Biochemist: This site on Bordetella bronchiseptica arylmalonate decarboxylase mixes hydrophobic side chains with charged ones. How does a binder cover the greasy surface without leaving charges stranded away from water?

The target is: MQQASTPTIGMIVPPAAGLVPADGARLYPDLPFIASGLGLGSVTPEGYDAVIESVVDHARRLQKQGAAVVSLMGTSLSFYRGAAFNAALTVAMREATGLPCTTMSTAVLNGLRALGVRRVALATAYIDDVNERLAAFLAEESLVPTGCRSLGITGVEAMARVDTATLVDLCVRAFEAAPDSDGILLSCGGLLTLDAIPEVERRLGVPVVSSSPAGFWDAVRLAGGGAKARPGYGRLFDES

Our starting 76-residue minibinder is: SEEEDDNKLKFGILILKAMIYLEKAVNNGKKPTDKDMKDFYKKYGPKYLKGVDDPAVKKAFRRLFDNLYRALKASQ

Folding the sequences together gives this model.
């Protein structure tokens, strides 16, 4: 077992600036993350189509920079063409780099399954076309989407400006419309959700999986070093 | 080597191009024909596939193409 080196975790992120999402420093302050920016123009299928083929080039760039694993840190980017395409993105990145690879959609699935969530209420930033694709993706993966409340945002940079109170309210409204749900998916990697998750879990008593935190959780698990997130960011990190 | 790494990148890209092509066929309710596969191979093979003229490589690609189609069809 190699204990001498901490594997560098490579992240392909939607904004062109290519910055590691702030969640990483809060969840895993001692782990090395690097990022490469896709330059996503809008959070729509047309925006995804404009950048999706370059994902492989970005994975290769991260590999050359010393990444030991690569994660495509975009939920709708990975689910918008369905489960088979999500799997193909992973295969394509692995073939191009020789590295373990994952996607944020796979991370979300892994998180929901780890918490025993089958019936999932959807709280999203997306427009309805993307929400429909998310529901179809989850159904392909044998989960039961129970309903959706969403913000209808297409601006990539606008995601980070949504405040915690809005996110808590969105999750509460999604759950109350289908209170037999086992948990909540708070979806879009651009949302800043770490403060919302424990508050929603406290209020409603069900787990919340959120795109960016799940993406970090899954990528760190893929790297195999056994690192734990700092406590207090929700049941995904405290119970799994 | 740089050449081996470049071939791996090209093959990764070819997988995505094949999936995008096959998704269109599945969405239109059409199974790709033998001609469709050969046309795809002629269009993309020279740029993205090492050994494109080798009959063994073409047979392996045909199996991959068919497997990708089956995966897409099954996920509907």
């Amino acid at each position: 077992m190699q204990q001498a080196s901490t594997p560098t975790i490579g992240m392909i992120v939607p904004p062109a600036a290519g910055l590691v999402p702030a969640d990483g420093a809060r969840l895993y302050p001692d782990l090395p993350f690097i990022a490469s920016g896709l330059g996503l123009g809008s959070v729509t299928p047309e925006g995804y189509d404009a950048v999706i083929e370059s994902v492989v080039d970005h994975a290769r760039r991260l590999q050359k920079q010393g990444a030991a694993v690569v994660s495509l840190m975009g939920t709708s980017l990975s689910f918008y063409r369905g489960a088979a395409f999500n799997a193909a993105l992973t295969v394509a990145m692995r073939e191009a780099t020789g590295l373990p690879c994952t996607t944020m959609s796979t991370a979300v699935l892994n998180g929901l399954r780890a918490l025993g969530v089958r019936r999932v209420a959807l709280a999203t930033a997306y427009i309805d076309d993307v929400n429909e694709r998310l529901a179809a993706f989850l159904a392909e993966e044998s989960l039961v989407p129970t309903g959706c409340r969403s913000l209808g945002i297409t601006g990539v940079e606008a995601m980070a400006r949504v405040d915690t109170a809005t996110l808590v309210d969105l999750c509460v409204r999604a759950f109350e419309a289908a209170p037999d749900s086992d948990g909540i998916l708070l979806s879009c990697g651009g949302l800043l959700t770490l403060d919302a998750i424990p508050e929603v879990e406290r209020r409603l008593g069900v787990p919340v999986v959120s795109s960016s935190p799940a993406g970090f959780w899954d990528a760190v698990r893929l790297a195999g070093g056994g690192a734990k997130a700092r406590p207090g960011y929700g049941r995904l990190f405290d119970e799994s | 080597s740089e050449e081996e790494d470049d071939n791996k990148l090209k093959f990764g890209i070819l997988i995505l191009k094949a999936m995008i092509y096959l998704e269109k066929a599945v969405n239109n309710g059409k199974k790709p024909t033998d001609k469709d596969m050969k046309d795809f191979y002629k269009k993309y093979g020279p740029k993205y596939l090492k050994g494109v003229d080798d009959p063994a490589v073409k047979k392996a690609f045909r199996r991959l193409f068919d497997n990708l189609y089956r995966a897409l069809k099954a996920s509907q």

Structural biologist: We can compare each mutant with the running best, initially that starting design. Every structure and outcome here is a model's prediction, not an experimental finding.

Biochemist: If I20F in the binder were the only difference from the running best, would binding remain the same?

Structural biologist: No, it is predicted to increase. On the binder's first helix, Ile20 rests against target Glu53 and Phe85. Phe20 keeps both and also reaches target Ile52 and Arg81, so the broader ring probably covers this patch better. Although binder Met19 loses touch with target Ala84, I20F is carried forward.

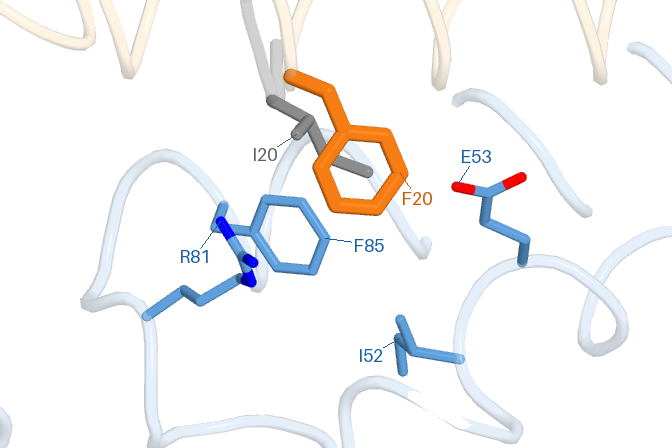
I20F is shown with the old side chain gray, the new one orange, and target Ile52, Glu53, Arg81 and Phe85 blue. In every panel, a dashed line is a polar contact in that particular model; only those that persist from model to model count as bonds in the text.

Biochemist: What is your best estimate for L9K, I13A, M19L and F20L together: do they strengthen, weaken or preserve binding?

Structural biologist: They weaken it, by this prediction, and are dropped. Binder Leu9 lies against target Val56 and Arg60, whereas Lys9 puts a positive charge near another target arginine. Binder Leu20 lacks the ring's reach to target Ile52 and Arg81, Leu19 adds target Leu89, and Ala13 stays marginal. Repulsion and lost packing are plausible causes, but the whole binder shifts and no change is isolated.

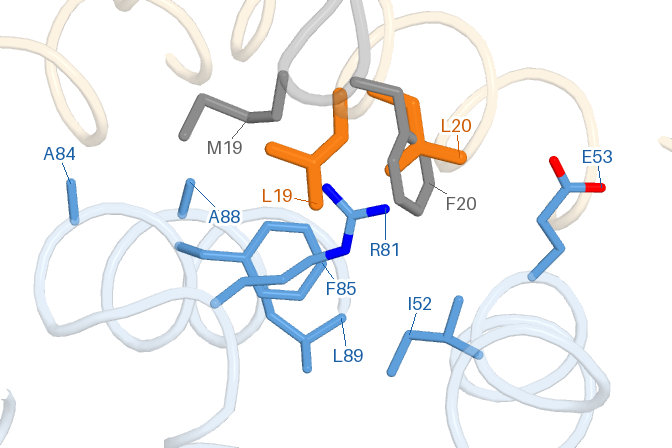
F20L and M19L appear with target Ile52, Glu53, Arg81, Ala84, Phe85, Ala88 and Leu89.

Biochemist: Does G12V with K17N strengthen the binder's hold?

Structural biologist: No, predicted binding gets far weaker. Binder Gly12 grazes target Val56, Ala92, Glu95 and Ala96, while binder Lys17 only brushes target Glu53. A branched valine may not fit where glycine sits, but the mutant cannot be placed reliably, so there are no new contacts to check that against.

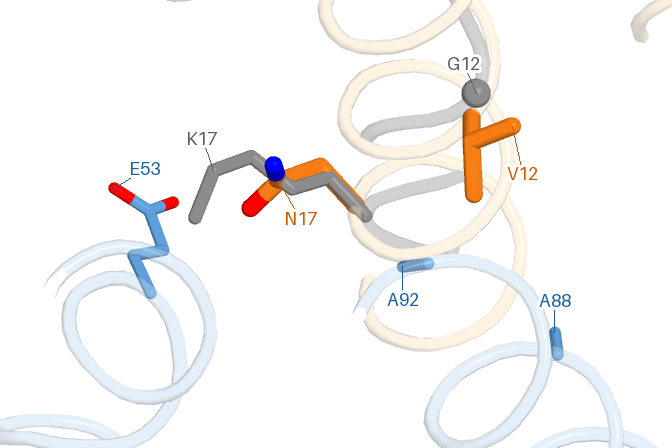
G12V and K17N are drawn near target Glu53, Ala88 and Ala92, with the old binder laid onto the new pose.

Biochemist: Which direction does binding move with A71M and S75H?

Structural biologist: Sharply downward, in the prediction. On the binder's third helix, Met71 reaches target Ala88. Binder His75 keeps serine's hydrogen bond to target Glu140 but loses the one to the target Ala84 backbone. Binder Leu72 and Glu23 also lose packing against target Ala84 and Arg81, respectively. The added bulk may unsettle the fit, though either change could be responsible.

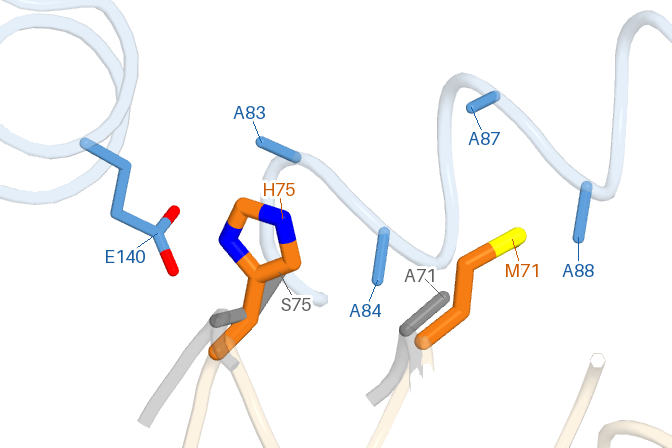
S75H and A71M are shown beside target Ala83, Ala84, Ala87, Ala88 and Glu140.

Biochemist: Should D5Q be considered a gain-of-binding mutant?

Structural biologist: No, it is predicted to be neutral. Early in the first helix, binder Gln5 keeps aspartate's backbone hydrogen bond to target Arg60, leans against that residue and hydrogen-bonds to target Gln63. Such polar contacts may merely replace those with water. Asp5 stays.

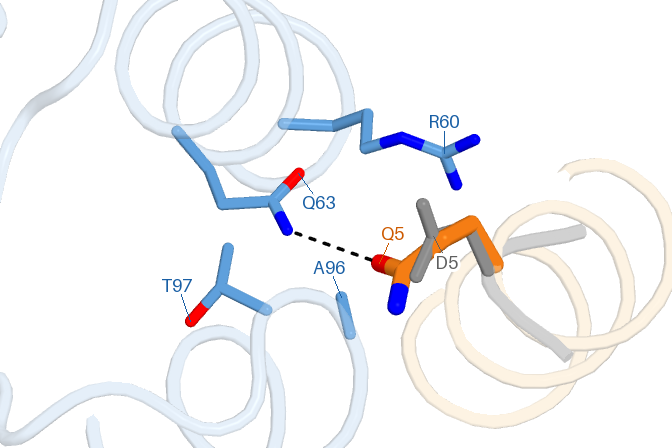
D5Q appears with target Arg60, Gln63, Ala96 and Thr97.

Biochemist: If K8R and M19F were the only differences from the running best, would binding remain the same?

Structural biologist: No, it is expected to increase greatly, and both are carried forward. Binder Arg8 meets target Ala96, as lysine does. Binder Phe19 keeps methionine's contacts with target Phe85 and Ala88 and adds Ala84, while binder Ile15 gains target Val91. Binder Phe20 loses target Ile52, and binder Ser75 its hydrogen bond to target Glu140. A flat ring plausibly suits a surface of small alanines, but I cannot separate its contribution from the arginine's.

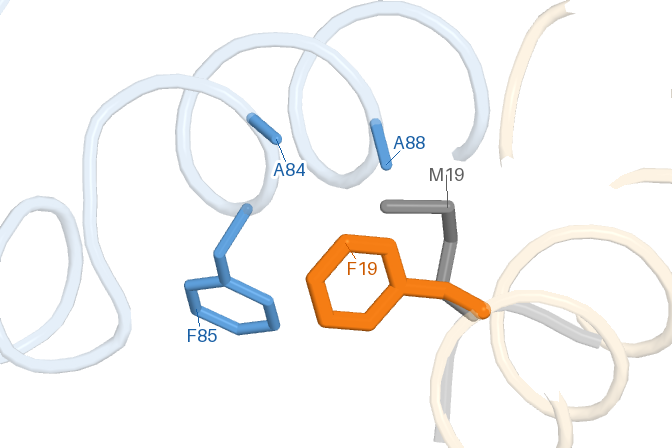
M19F is drawn against target Ala84, Phe85 and Ala88.

Biochemist: Does A71R strengthen the hold on the target?

Structural biologist: No, computed binding stays roughly where it is. Binder Ala71 skims target Ala84, whereas Arg71 lies against target Ala84 and Ala87, and binder Ser75 regains its bond to target Glu140. The extra contact brings no clear benefit, so Ala71 remains.

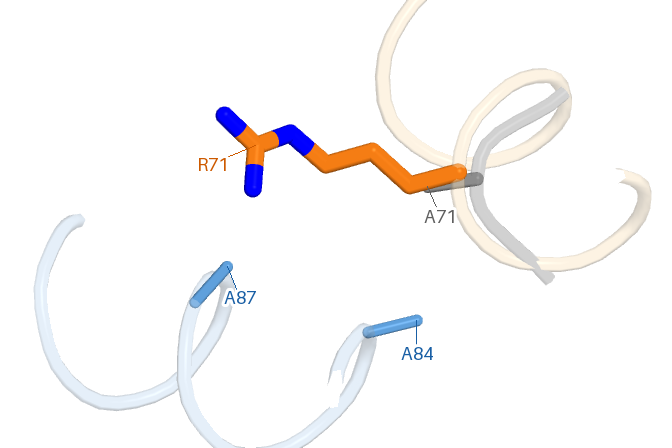
A71R is shown with target Ala84 and Ala87.

Biochemist: Which way does binding move when F11R accompanies A71R?

Structural biologist: Nowhere; the prediction stays about flat. Binder Phe11 rests on target Glu95, and Arg11 turns that into a salt bridge, while binder Arg71 touches target Ala87. Binder Glu2 and Asp5 also pair with target Arg60 and Lys64, but binder Leu9 leaves that arginine. The cost of stripping water from charges may offset their attraction. Neither change is kept.

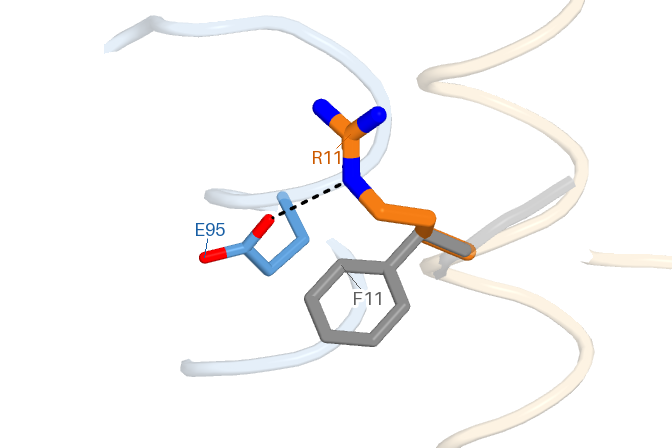
F11R appears next to target Glu95.

Biochemist: Should A71R with L72I count as a gain in binding?

Structural biologist: No, the modelled effect is neutral. Binder Leu72 sits against target Ala84, whereas Ile72 hardly reaches it, and Arg71 makes only glancing contact. Binder Ser75 gains hydrogen bonds to target Glu140 and the Ala84 backbone, perhaps compensating. The running best stands.

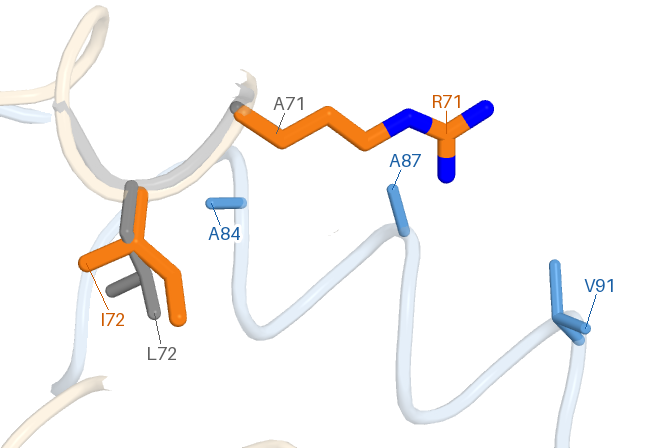
A71R and L72I are drawn with target Ala84, Ala87 and Val91.

Biochemist: With only K59A and S75Q changed, would binding remain the same?

Structural biologist: Yes, about the same, as predicted here. Binder position 59 has no lasting target contact either way. Gln75 reaches farther than serine, hydrogen-bonding to target Glu140 and the backbone of Ala83 and Ala84, while binder Ile15 loses target Val91. The new bonds yield no evident net gain, and the pair is set aside.

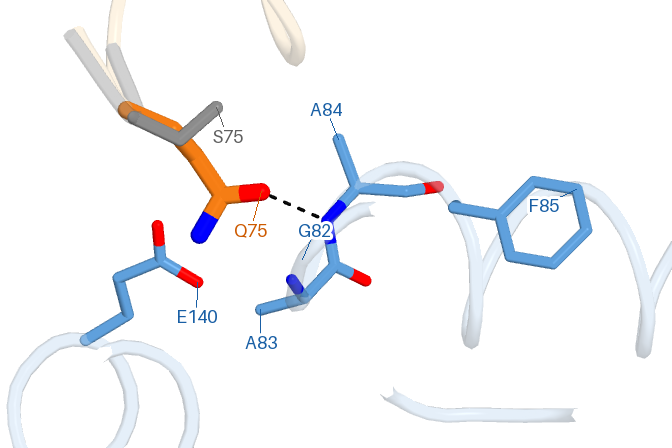
S75Q is shown among target Gly82, Ala83, Ala84, Phe85 and Glu140.

Biochemist: Would you estimate that L9V, F11R, G12A and E23K together strengthen, weaken or preserve binding?

Structural biologist: They weaken it greatly, by this computed estimate, and no dependable arrangement emerges. In the running best, binder Glu23 forms a salt bridge with target Arg81, so lysine could turn attraction into repulsion. Shortening binder Leu9 may also cost packing on target Val56, Asp57 and Arg60. Both are inferences, since positions 11 and 12 change too.

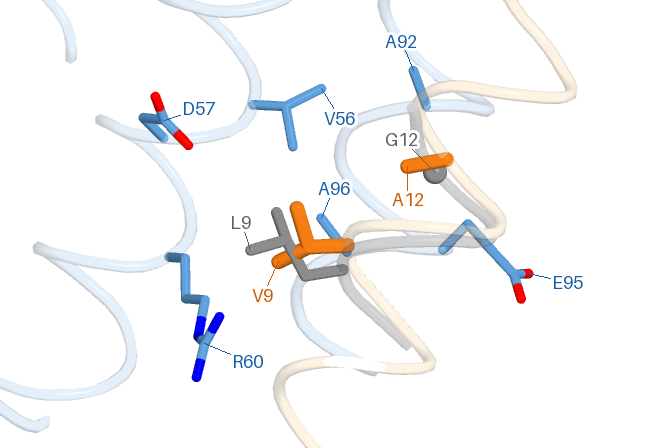
L9V and G12A appear with target Val56, Asp57, Arg60, Ala92, Glu95 and Ala96.

Biochemist: Does G12A alone strengthen binding?

Structural biologist: No, predicted binding holds roughly level. The added methyl settles against target Val56, Ala92 and Ala96, which glycine only grazes, but binder Leu9, Ile15 and Leu16 lose some packing. There seems to be room for alanine, at its neighbors' expense. Gly12 stays.

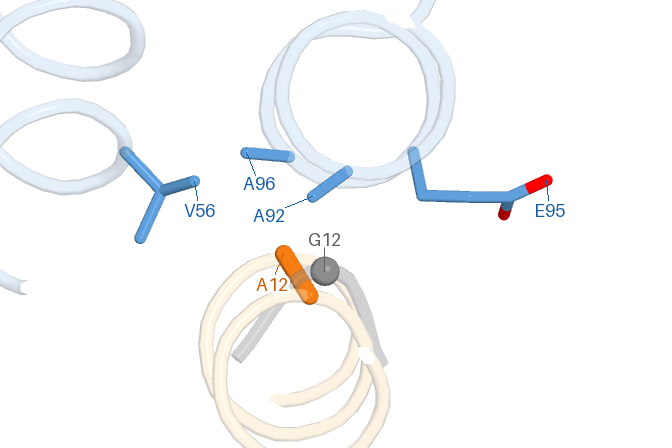
G12A is drawn beside target Val56, Ala92, Glu95 and Ala96.

Biochemist: Which direction does binding move with L9V alone?

Structural biologist: Downward, according to the prediction. Binder Val9 keeps target Arg60 but misses Val56 and Asp57, and binder Leu16 also loses target Val56. New salt bridges from binder Asp5 to target Arg60 and Lys64 do not make up for it. Leucine's reach probably matters, as may its greater preference for helices, and it is retained.

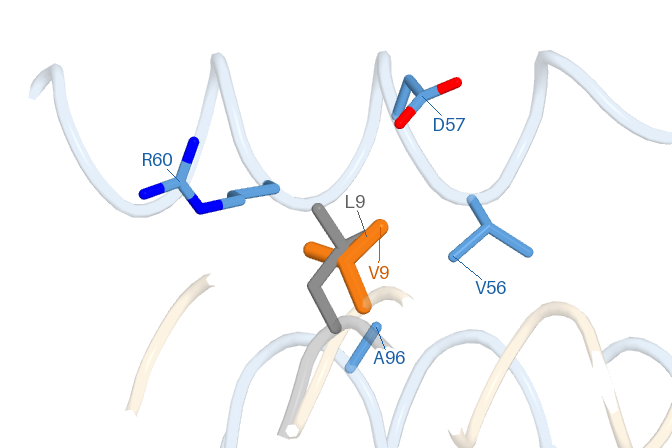
L9V is shown with target Val56, Asp57, Arg60 and Ala96.

Biochemist: Should F11R, I13Q, V52S and S75Q together be considered a gain-of-binding mutant?

Structural biologist: Yes, it gains slightly in predicted binding and becomes the running best. Binder Gln13 hydrogen-bonds to target Asp57, which isoleucine scarcely meets. Binder Arg11 pairs with target Glu95, and binder Gln75 bonds to the backbone of target Ala83 and Ala84. Binder position 52, in a loop, makes no steady contact, and Leu16 loses target Val56. F11R and S75Q each appear in neutral mutants, making Gln13 a tempting explanation, but nothing isolates it.

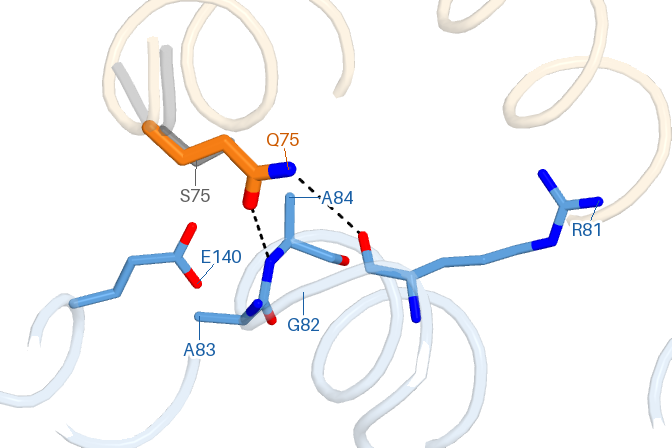
S75Q appears with target Arg81, Gly82, Ala83, Ala84 and Glu140.

Biochemist: Which design comes out best overall?

Structural biologist: That last one, carrying K8R, F11R, I13Q, M19F, I20F, V52S and S75Q. It is predicted to bind far better than the start, with a confidently modelled interface.

Its sequence is: SEEEDDNRLKRGQLILKAFFYLEKAVNNGKKPTDKDMKDFYKKYGPKYLKGSDDPAVKKAFRRLFDNLYRALKAQQ

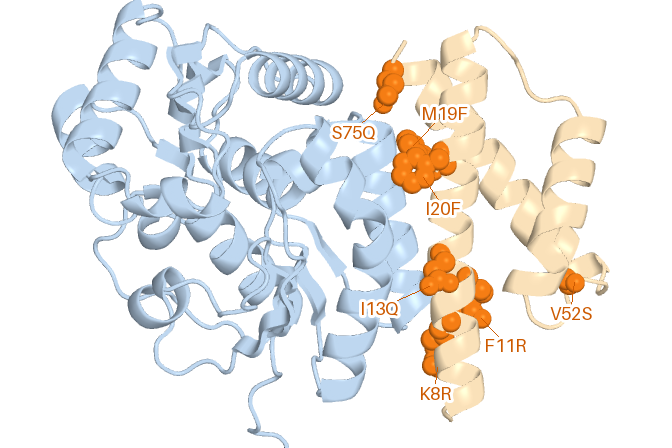
The whole final complex shows the target in pale blue, the binder in pale orange, and side chains differing from the start as orange spheres.

Biochemist: So what does this target want from a binder?

Structural biologist: The predictions favor a hydrophobic face on the first helix. That means aromatic rings at binder positions 19 and 20 around target Phe85, with the cleanest evidence for Phe20, since Phe19 arrives with Arg8. Binder Leu9 reaches target Val56, while Ile15 and Leu16, never varied, cover target Leu89, Val91 and Ala92. Position 12 accommodates glycine or alanine.

Around that face, they favor matched polar partners: binder Glu23 for target Arg81 and, with only a slight collective gain, binder Arg11, Gln13 and Gln75 for target Glu95, Asp57 and the backbone at Ala83 and Ala84. They disfavor valine at binder position 9. From combined changes only, they also caution against lysine at 9 or 23, valine at 12, and Met71 with His75. An added hydrogen bond or salt bridge often leaves predicted binding unchanged, so preserve the hydrophobic fit first.